# Fitting a nanobody to a helix and strand of thioredoxin

A protein surface rich in carboxylates is well served by water, and a binder that covers it must replace the hydrogen bonds it takes away. The site considered here, on thioredoxin from Sporolactobacillus, poses this problem: an acidic helix lies beside a polar loop and a β-strand that mixes polar and nonpolar side chains. The binder is a nanobody of 116 residues, with three variable loops called CDR1, CDR2 and CDR3. All structures and outcomes below are computed predictions, and real binding may differ.

Target sequence: MKAIESVEEFQKVISGPKTVIIKFETTWCPDCKRLNMYVDDIVKDFKFEWFSADRDKFPDLGKDYQVLGIPSLLAFKNGKKTAHLRADDQSPEEIRDYLKTIDA

Starting nanobody: EVQLVESGGGLVQAGGSLGLSCSASGLTISTARMGWYRQAPGKQREFVARIFITGSIYYADTVKGRFTISRDNAKNTVYLQMNSLKPEDTAVYYCSSEDVLGNEYWGQGTLVTVSS

Predicted starting complex, target first:
């Protein structure tokens, strides 16, 4: 999963016509580490582009999109947030159910 | 304004049953992830049950087989049927919602006391 390296890159990747999933996380977060143990299997099963964003590195992005918990999985299409899951207490099955409700 | 209002709490003997209701206004429950959480005095709030927009249902291990979450979309109401109650089920029970954009709403809670 490619990490977002700048705010400019973030704006570019969310502006496309296909749905992009942004995984907001931090390097120290235990719930983020738990998600990362199985997230690659989930990514394989869906037709989205996926990026990670470090909320400590980009605190204004977290604030602007109301990322109040980590990890969080936000969907974007055409520059707009279309879905938002706080994933800190969600099972792999719950995350898959969330992703099934998102248009590609 | 979104409001979630729990009802049905009370005192019940161990082994007994109790049904909780959560009436929603200002949101349509079929478009949100609805859930129940509980908090005993001096403890962290814990997940109890969740029903997804799709109708998929998830339970905490400590209540699986004893509790049943359901919803009535026409009444905009979520239910928690609690059977085979134990003293450790004593808590304030909160109804919760999370819409597709991640907005979270919480009820004021209803107290359930299970006496031995």
């Amino acid at each position: 999963m490619k990490a977002i390296e700048s705010v400019e890159e973030f704006q570019k990747v969310i502006s496309g016509p296909k749905t992009v999933i942004i995984k907001f996380e931090t390097t120290w977060c235990p719930d983020c580490k738990r998600l990362n143990m199985y997230v690659d299997d989930i990514v394989k099963d869906f037709k989205f582009e996926w990026f990670s964003a470090d909320r400590d590195k980009f605190p204004d992005l977290g604030k602007d999109y109301q990322v109040l918990g980590i990890p969080s999985l936000l969907a974007f299409k055409n520059g707009k947030k279309t879905a938002h899951l706080r994933a800190d207490d969600q099972s792999p099955e719950e995350i898959r159910d969330y992703l099934k409700t998102i248009d590609a | 304004e979104v409001q979630l209002v729990e009802s049905g709490g009370g005192l019940v003997q161990a082994g007994g049953s109790l049904g909780l209701s959560c009436s929603a206004s200002g949101l349509t429950i079929s478009t949100a992830r609805m859930g129940w959480y509980r908090q005993a005095p001096g403890k962290q709030r814990e997940f109890v049950a969740r029903i997804f927009i799709t109708g998929s249902i998830y339970y905490a291990d400590t209540v699986k087989g004893r509790f049943t979450i359901s919803r009535d979309n026409a009444k905009n109401t979520v239910y928690l049927q609690m059977n085979s109650l134990k003293p450790e089920d004593t808590a304030v029970y909160y109804c919760s919602s999370e819409d597709v954009l991640g907005n979270e709403y919480w009820g004021q809670g209803t107290l359930v006391t299970v006496s031995s």

Residues are numbered sequentially along each chain, without an antibody numbering scheme. On the target, the strand includes K81 to L85, the loop D89 to S91, and the helix E93 to T101. Mutations always belong to the nanobody, and each round applies them to the running best. At first this is the starting design, which cannot be placed on the target with confidence.

## CDR2 and CDR3

Round 1 combines Y58W in CDR2 with E98D and L101I in CDR3, and the result is a poorer predicted binder. Each mutation keeps the broad chemistry of its side chain, whether aromatic, acidic or aliphatic. Neither design has a reliable position on the target, so contacts cannot explain the difference.

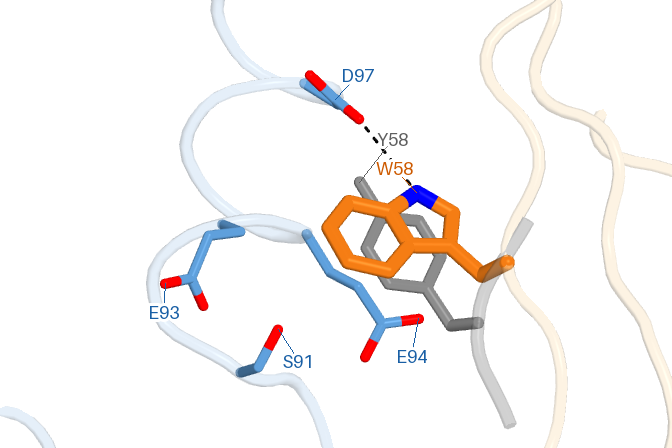
Y58W is shown near target S91, E93, E94 and D97, with the old side chain gray, the new one orange and target residues blue, as in all close-ups. In every panel, a dashed line is a polar contact in that particular model; the discussion ignores those that don't recur across predictions.

In round 2, E98L alone is predicted to be damaging. Removing a negative charge might seem useful near an acidic site, but the placement remains uncertain and offers no explanation. The starting design stays the running best.

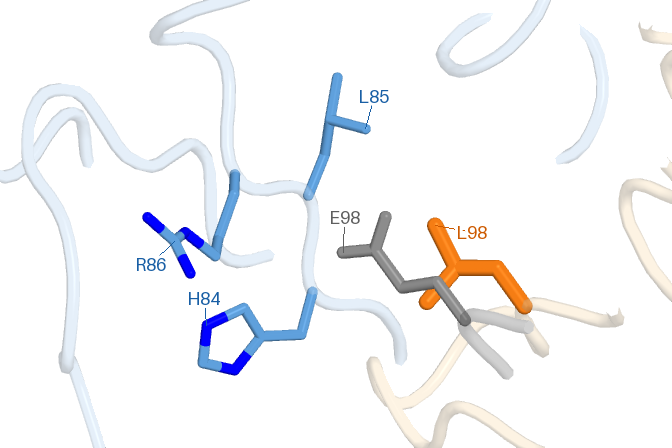
E98L is shown with target H84, L85 and R86.

Round 3 introduces F52Y and I53P in CDR2 and V100I in CDR3, giving a better predicted binder. A defined interface now appears. The nanobody's Y52 lies against target E94 and D97 and hydrogen-bonds to Q90, while its P53 rests on target T101. The nanobody's I100 contacts target A83 and Y98 and forms a backbone-to-backbone hydrogen bond with H84.

CDR2 thus meets the helix while CDR3 meets the strand. Tyrosine plausibly suits this polar surface by adding a hydroxyl to the ring, and proline may stiffen the loop, but the credit cannot be divided. All three mutations are carried forward.

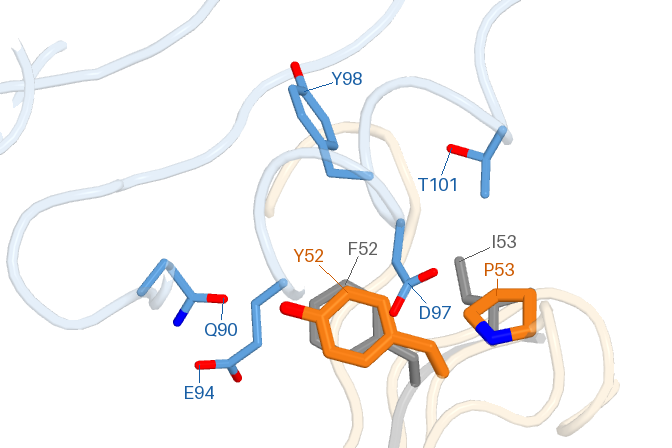
F52Y and I53P are shown with target Q90, E94, D97, Y98 and T101.

Round 4 pairs S56G in CDR2 with E98T in CDR3 and is predicted to be strongly advantageous. The serine hydrogen-bonded to target D97, which the glycine only grazes. The glutamate brushed target H84, and the threonine has no lasting contact. The gains appear elsewhere, as the nanobody's T54 and Y58 both settle against target D97.

Glycine may let CDR2 sit closer to the helix, and losing the glutamate may ease repulsion from the acidic site. Since E98L also removed that charge without benefit, charge alone is an incomplete account. Both mutations enter the running best.

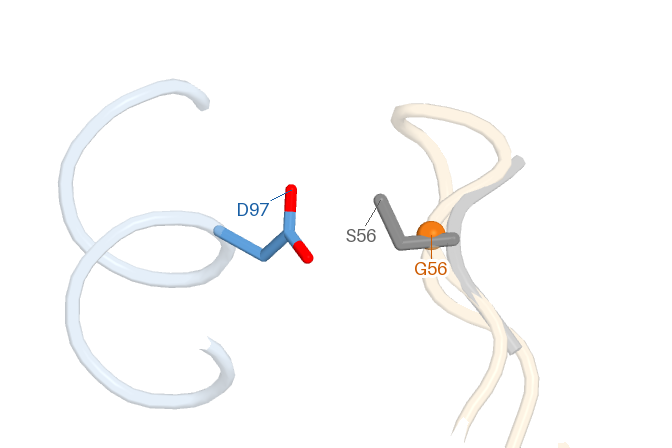
S56G is shown beside target D97.

## The acidic helix and its neighboring loop

With R33H in CDR1 and R50H and T54F in CDR2, round 5 yields a much poorer predicted binder. In the running best, R33 hydrogen-bonds to target Q90. R50 forms a salt bridge with target E94 and a hydrogen bond to the backbone of D89, while T54 hydrogen-bonds to target D97 and lies against D97 and K100. The variant cannot be placed reliably. Histidine is shorter than arginine and mostly uncharged, and phenylalanine has no hydroxyl, so several losses could contribute.

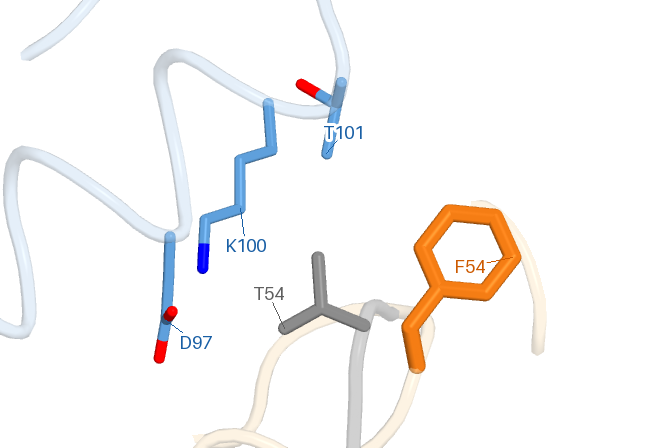
T54F is shown with target D97, K100 and T101.

Round 6 changes CDR2 through Y52W, T54L and G56H, a combination predicted to be damaging. Like the tyrosine, W52 contacts target E94 and D97 and hydrogen-bonds to E94. It also reaches target Y98 but loses the bond to Q90. L54 keeps the contact with target K100 and gives up D97, which H56 now touches and hydrogen-bonds.

Elsewhere, the nanobody's R50 gains a bond to target Q90, but P53 leaves target T101 and Y58 loses its bond to the backbone of target E93. The larger side chains seem to shift the loop, with new contacts failing to repay those lost.

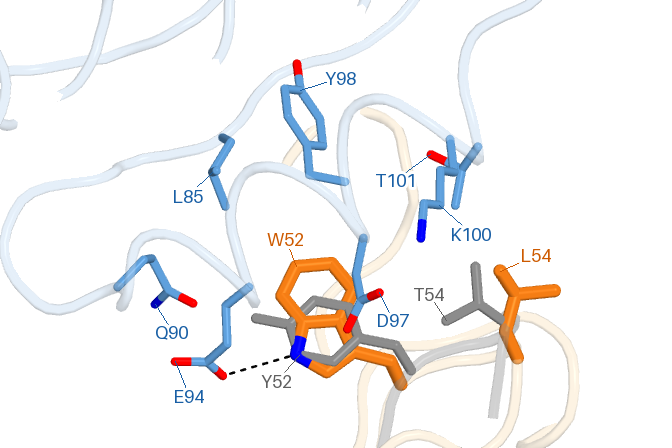
Y52W and T54L are shown with target L85, Q90, E94, D97, Y98, K100 and T101.

In round 7, R50A with Y58R is predicted to be severely damaging. Alanine cannot reproduce the bonds from R50 to target D89 and E94. The replaced Y58 lay across target E93, E94 and D97, hydrogen-bonding to the E93 backbone and to D97. Moving the positive charge to position 58 evidently does not compensate, and the complex loses its defined arrangement.

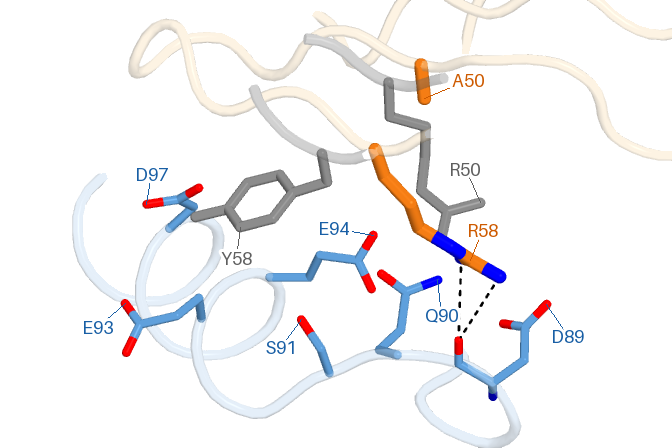
Y58R and R50A are shown with target D89, Q90, S91, E93, E94 and D97.

Round 8, with Y58T and L101E, also gives a much poorer predicted binder. Threonine retains a hydroxyl but lacks the reach and flat face of tyrosine. In CDR3, the leucine rested against target K81 and T82. A glutamate could in principle pair with that lysine, but no dependable placement emerges, and either mutation could be responsible. The round 4 design remains the running best.

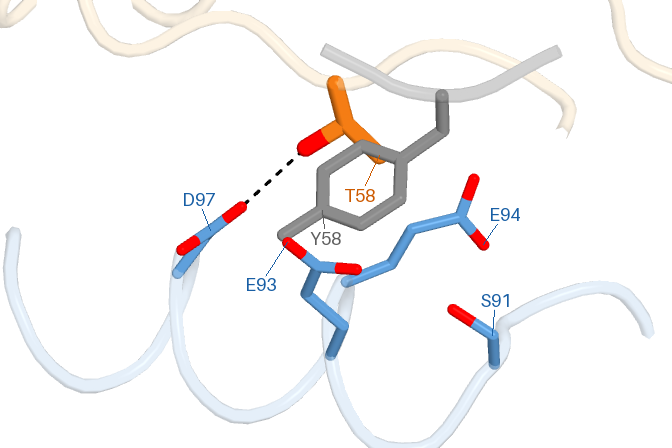
Y58T is shown with target S91, E93, E94 and D97.

## CDR1 beside the strand

Round 9 makes the single mutation R33I, which is predicted to be advantageous. The arginine's hydrogen bond to target Q90 disappears, and the isoleucine makes only glancing contact with target L85. The nanobody's I100 also loses its contact with target Y98.

These changes do not explain the improvement. One possibility is that a compact, nonpolar side chain costs less to shield from water here than a long, charged one. R33I is carried forward, and in the new running best the nanobody's Y52 hydrogen-bonds to target E94 without the earlier bond to Q90.

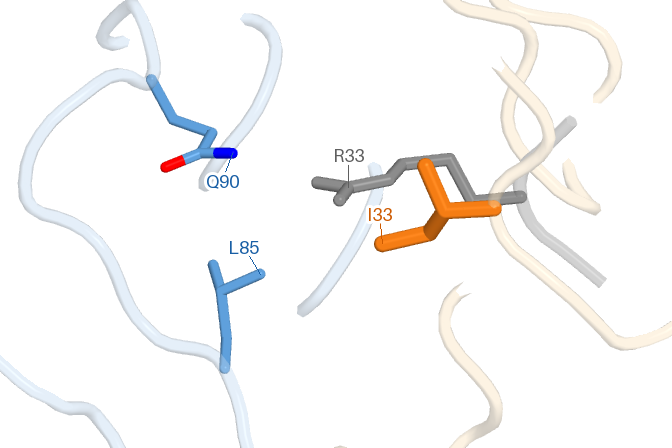
R33I is shown with target L85 and Q90.

## The helix face and the strand edge

Y52W, Y58V and L101K together make round 10 a much poorer predicted binder. Both tyrosines lay along the target helix, and valine can supply neither the ring nor the hydroxyl of Y58. The nanobody's L101 contacted target K81 and T82, with a backbone hydrogen bond to K81, so a lysine there could bring like charges together. The variant's position is too uncertain to test these explanations.

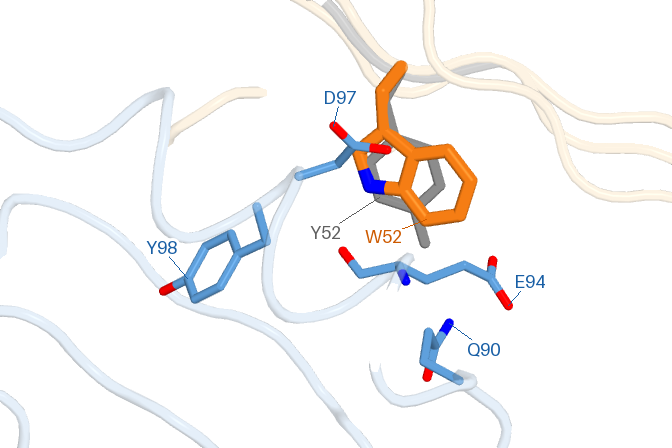
Y52W is shown with target Q90, E94, D97 and Y98, with the variant laid onto the earlier design's pose.

Round 11 brings P53Y, T54K and G56R, and the set is predicted to be highly damaging. The original residues are compact: P53 touches target T101, T54 bonds to target D97 and contacts K100, and G56 just reaches target D97. With their replacements, no clear binding arrangement remains. Although the added positive charges complement the helix overall, the bulk may crowd this turn, and the new lysine could be repelled by target K100.

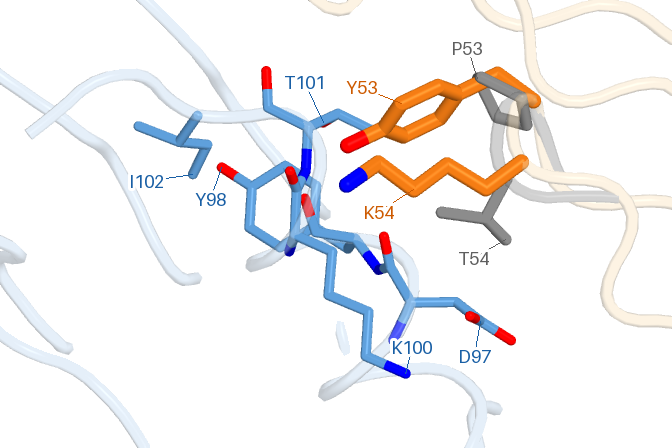
T54K and P53Y are shown with target D97, Y98, K100, T101 and I102, with the variant laid onto the earlier design's pose.

Round 12 tests Y58R by itself and produces a much poorer predicted binder. The arginine forms a salt bridge with target E94, lies against it, and hydrogen-bonds to the backbone of D89. The nanobody's R50 and Y52 even gain bonds to target Q90. However, position 58 loses all the tyrosine's contacts with target E93 and D97.

This isolated mutation suggests that covering the helix with a hydrogen-bonding ring is worth more than another charge pair. The new arginine also turns to the target residues that R50 served, so it may add little.

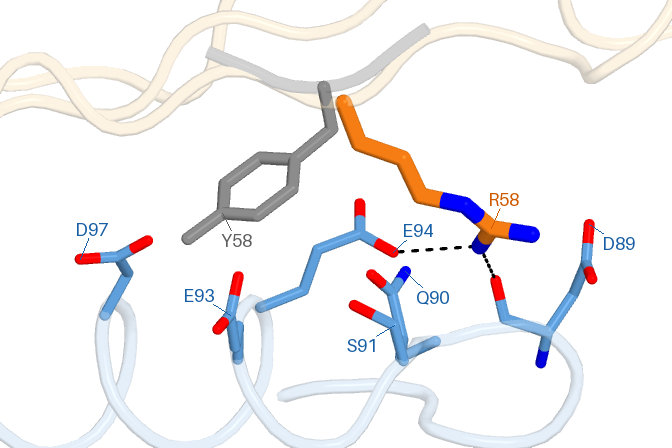
Y58R is shown with target D89, Q90, S91, E93, E94 and D97.

In round 13, Y52D, Y58V and L101V are predicted to be very damaging. The variant lacks a trustworthy placement, and both rings that covered the helix are gone. Aspartate puts negative charge where Y52 met target E94 and D97, while valine shortens the side chain that reached target K81 and T82. Each is a plausible cost, though the round cannot separate them.

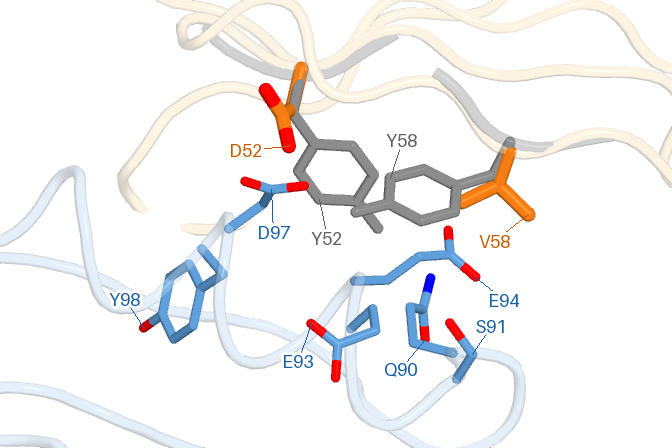
Y58V and Y52D are shown with target Q90, S91, E93, E94, D97 and Y98, with the variant laid onto the earlier design's pose.

## The loop–helix junction and the CDR3 backbone

Round 14 combines R50H with I100N and G102Q and gives a much poorer predicted binder. Besides removing the arginine that links target D89 and E94, it puts a polar amide where the nanobody's I100 rested on target A83. It also enlarges the nanobody's G102, which skimmed target H84. Asparagine could still make the isoleucine's backbone bond to H84, but only if CDR3 stayed in place, and the model no longer positions the nanobody with confidence.

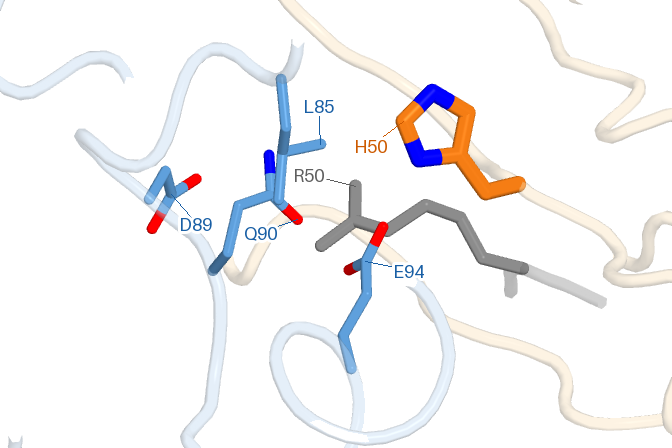
R50H is shown with target L85, D89, Q90 and E94.

R50H alone, in round 15, is predicted to be severely damaging. The histidine hydrogen-bonds to target E94, but the salt bridge and the bond to the D89 backbone are lost. The nanobody's Y52 gains a bond to target Q90 and contact with Y98, and its I100 reaches target T101, without making up the deficit.

Arginine's length and persistent charge appear to be what this position needs. R50H may also account for much of the decline in rounds 5 and 14, which therefore say little about their other mutations.

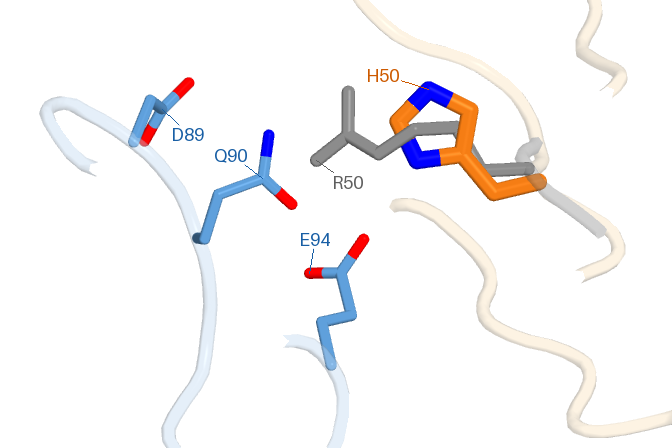
R50H is shown with target D89, Q90 and E94.

Round 16 joins R50N to L101Y, and the variant is a far poorer predicted binder. Asparagine can donate hydrogen bonds, but it is neutral and probably too short to span target D89 and E94. Tyrosine adds bulk where the leucine met target K81 and T82. The placement becomes uncertain, which fits a need for R50 but leaves the tyrosine's own effect unknown.

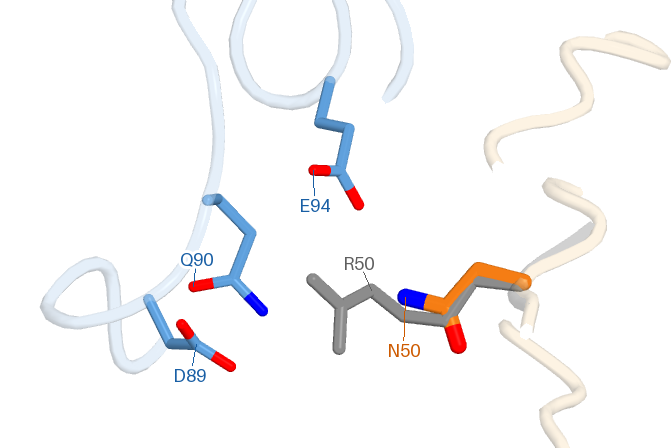
R50N is shown with target D89, Q90 and E94, with the variant laid onto the earlier design's pose.

In round 17, Y52F, L101Y and G102P are predicted to be strongly damaging. Phenylalanine lacks the hydroxyl with which Y52 can bond to target E94. Proline restricts the backbone beside target H84 and, along with the larger residue at nanobody position 101, may disturb the pairing of CDR3 with the strand. No reliable arrangement is found, and the loss cannot be assigned to one mutation.

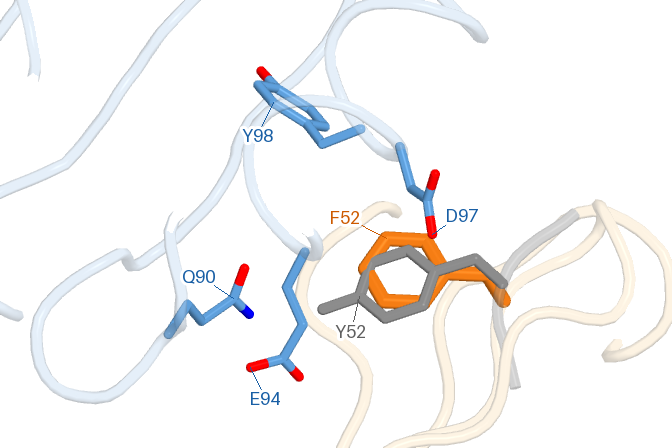
Y52F is shown with target Q90, E94, D97 and Y98.

## The whole interface

The best design overall is that of round 9, carrying R33I, F52Y, I53P, S56G, E98T and V100I. It is a far better predicted binder than the starting nanobody, and its interface is modelled with confidence.

Final nanobody: EVQLVESGGGLVQAGGSLGLSCSASGLTISTAIMGWYRQAPGKQREFVARIYPTGGIYYADTVKGRFTISRDNAKNTVYLQMNSLKPEDTAVYYCSSTDILGNEYWGQGTLVTVSS

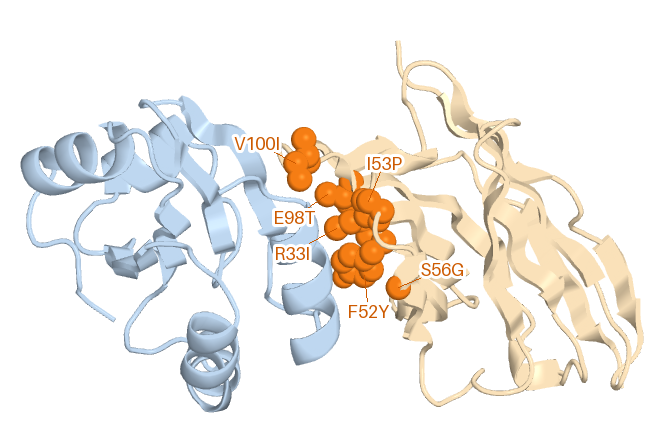
The final complex is shown with the target pale blue, the nanobody pale orange and the side chains that differ from the start as orange spheres.

## What this target wants

The predictions favor a binder that covers the acidic helix with CDR2 and pairs with the strand through CDR3. The clearest preferences, each tested by a single mutation, are arginine at nanobody position 50, linking target E94 and the D89 backbone, and tyrosine at 58, lying across target E93, E94 and D97. A single mutation also favors isoleucine over arginine at nanobody position 33.

The other preferences rest on combined mutations and are less certain. Tyrosine at nanobody position 52 offers a ring and a hydroxyl to target E94 and a surface for D97. Compact residues suit the turn that follows, with P53 against target T101, T54 bonded to target D97, and glycine at 56. In CDR3, threonine at 98 belongs to the favored design despite making no steady contact. The aliphatic I100 and L101 lie against target K81 to A83 while their backbones bond to H84 and K81.

The predictions argue against shortening R50, removing either tyrosine ring, crowding the CDR2 turn, or placing charged or polar side chains at nanobody positions 100 and 101. They also argue against adding positive charge simply because the helix is acidic, since a new salt bridge here can cost more in fit than it returns.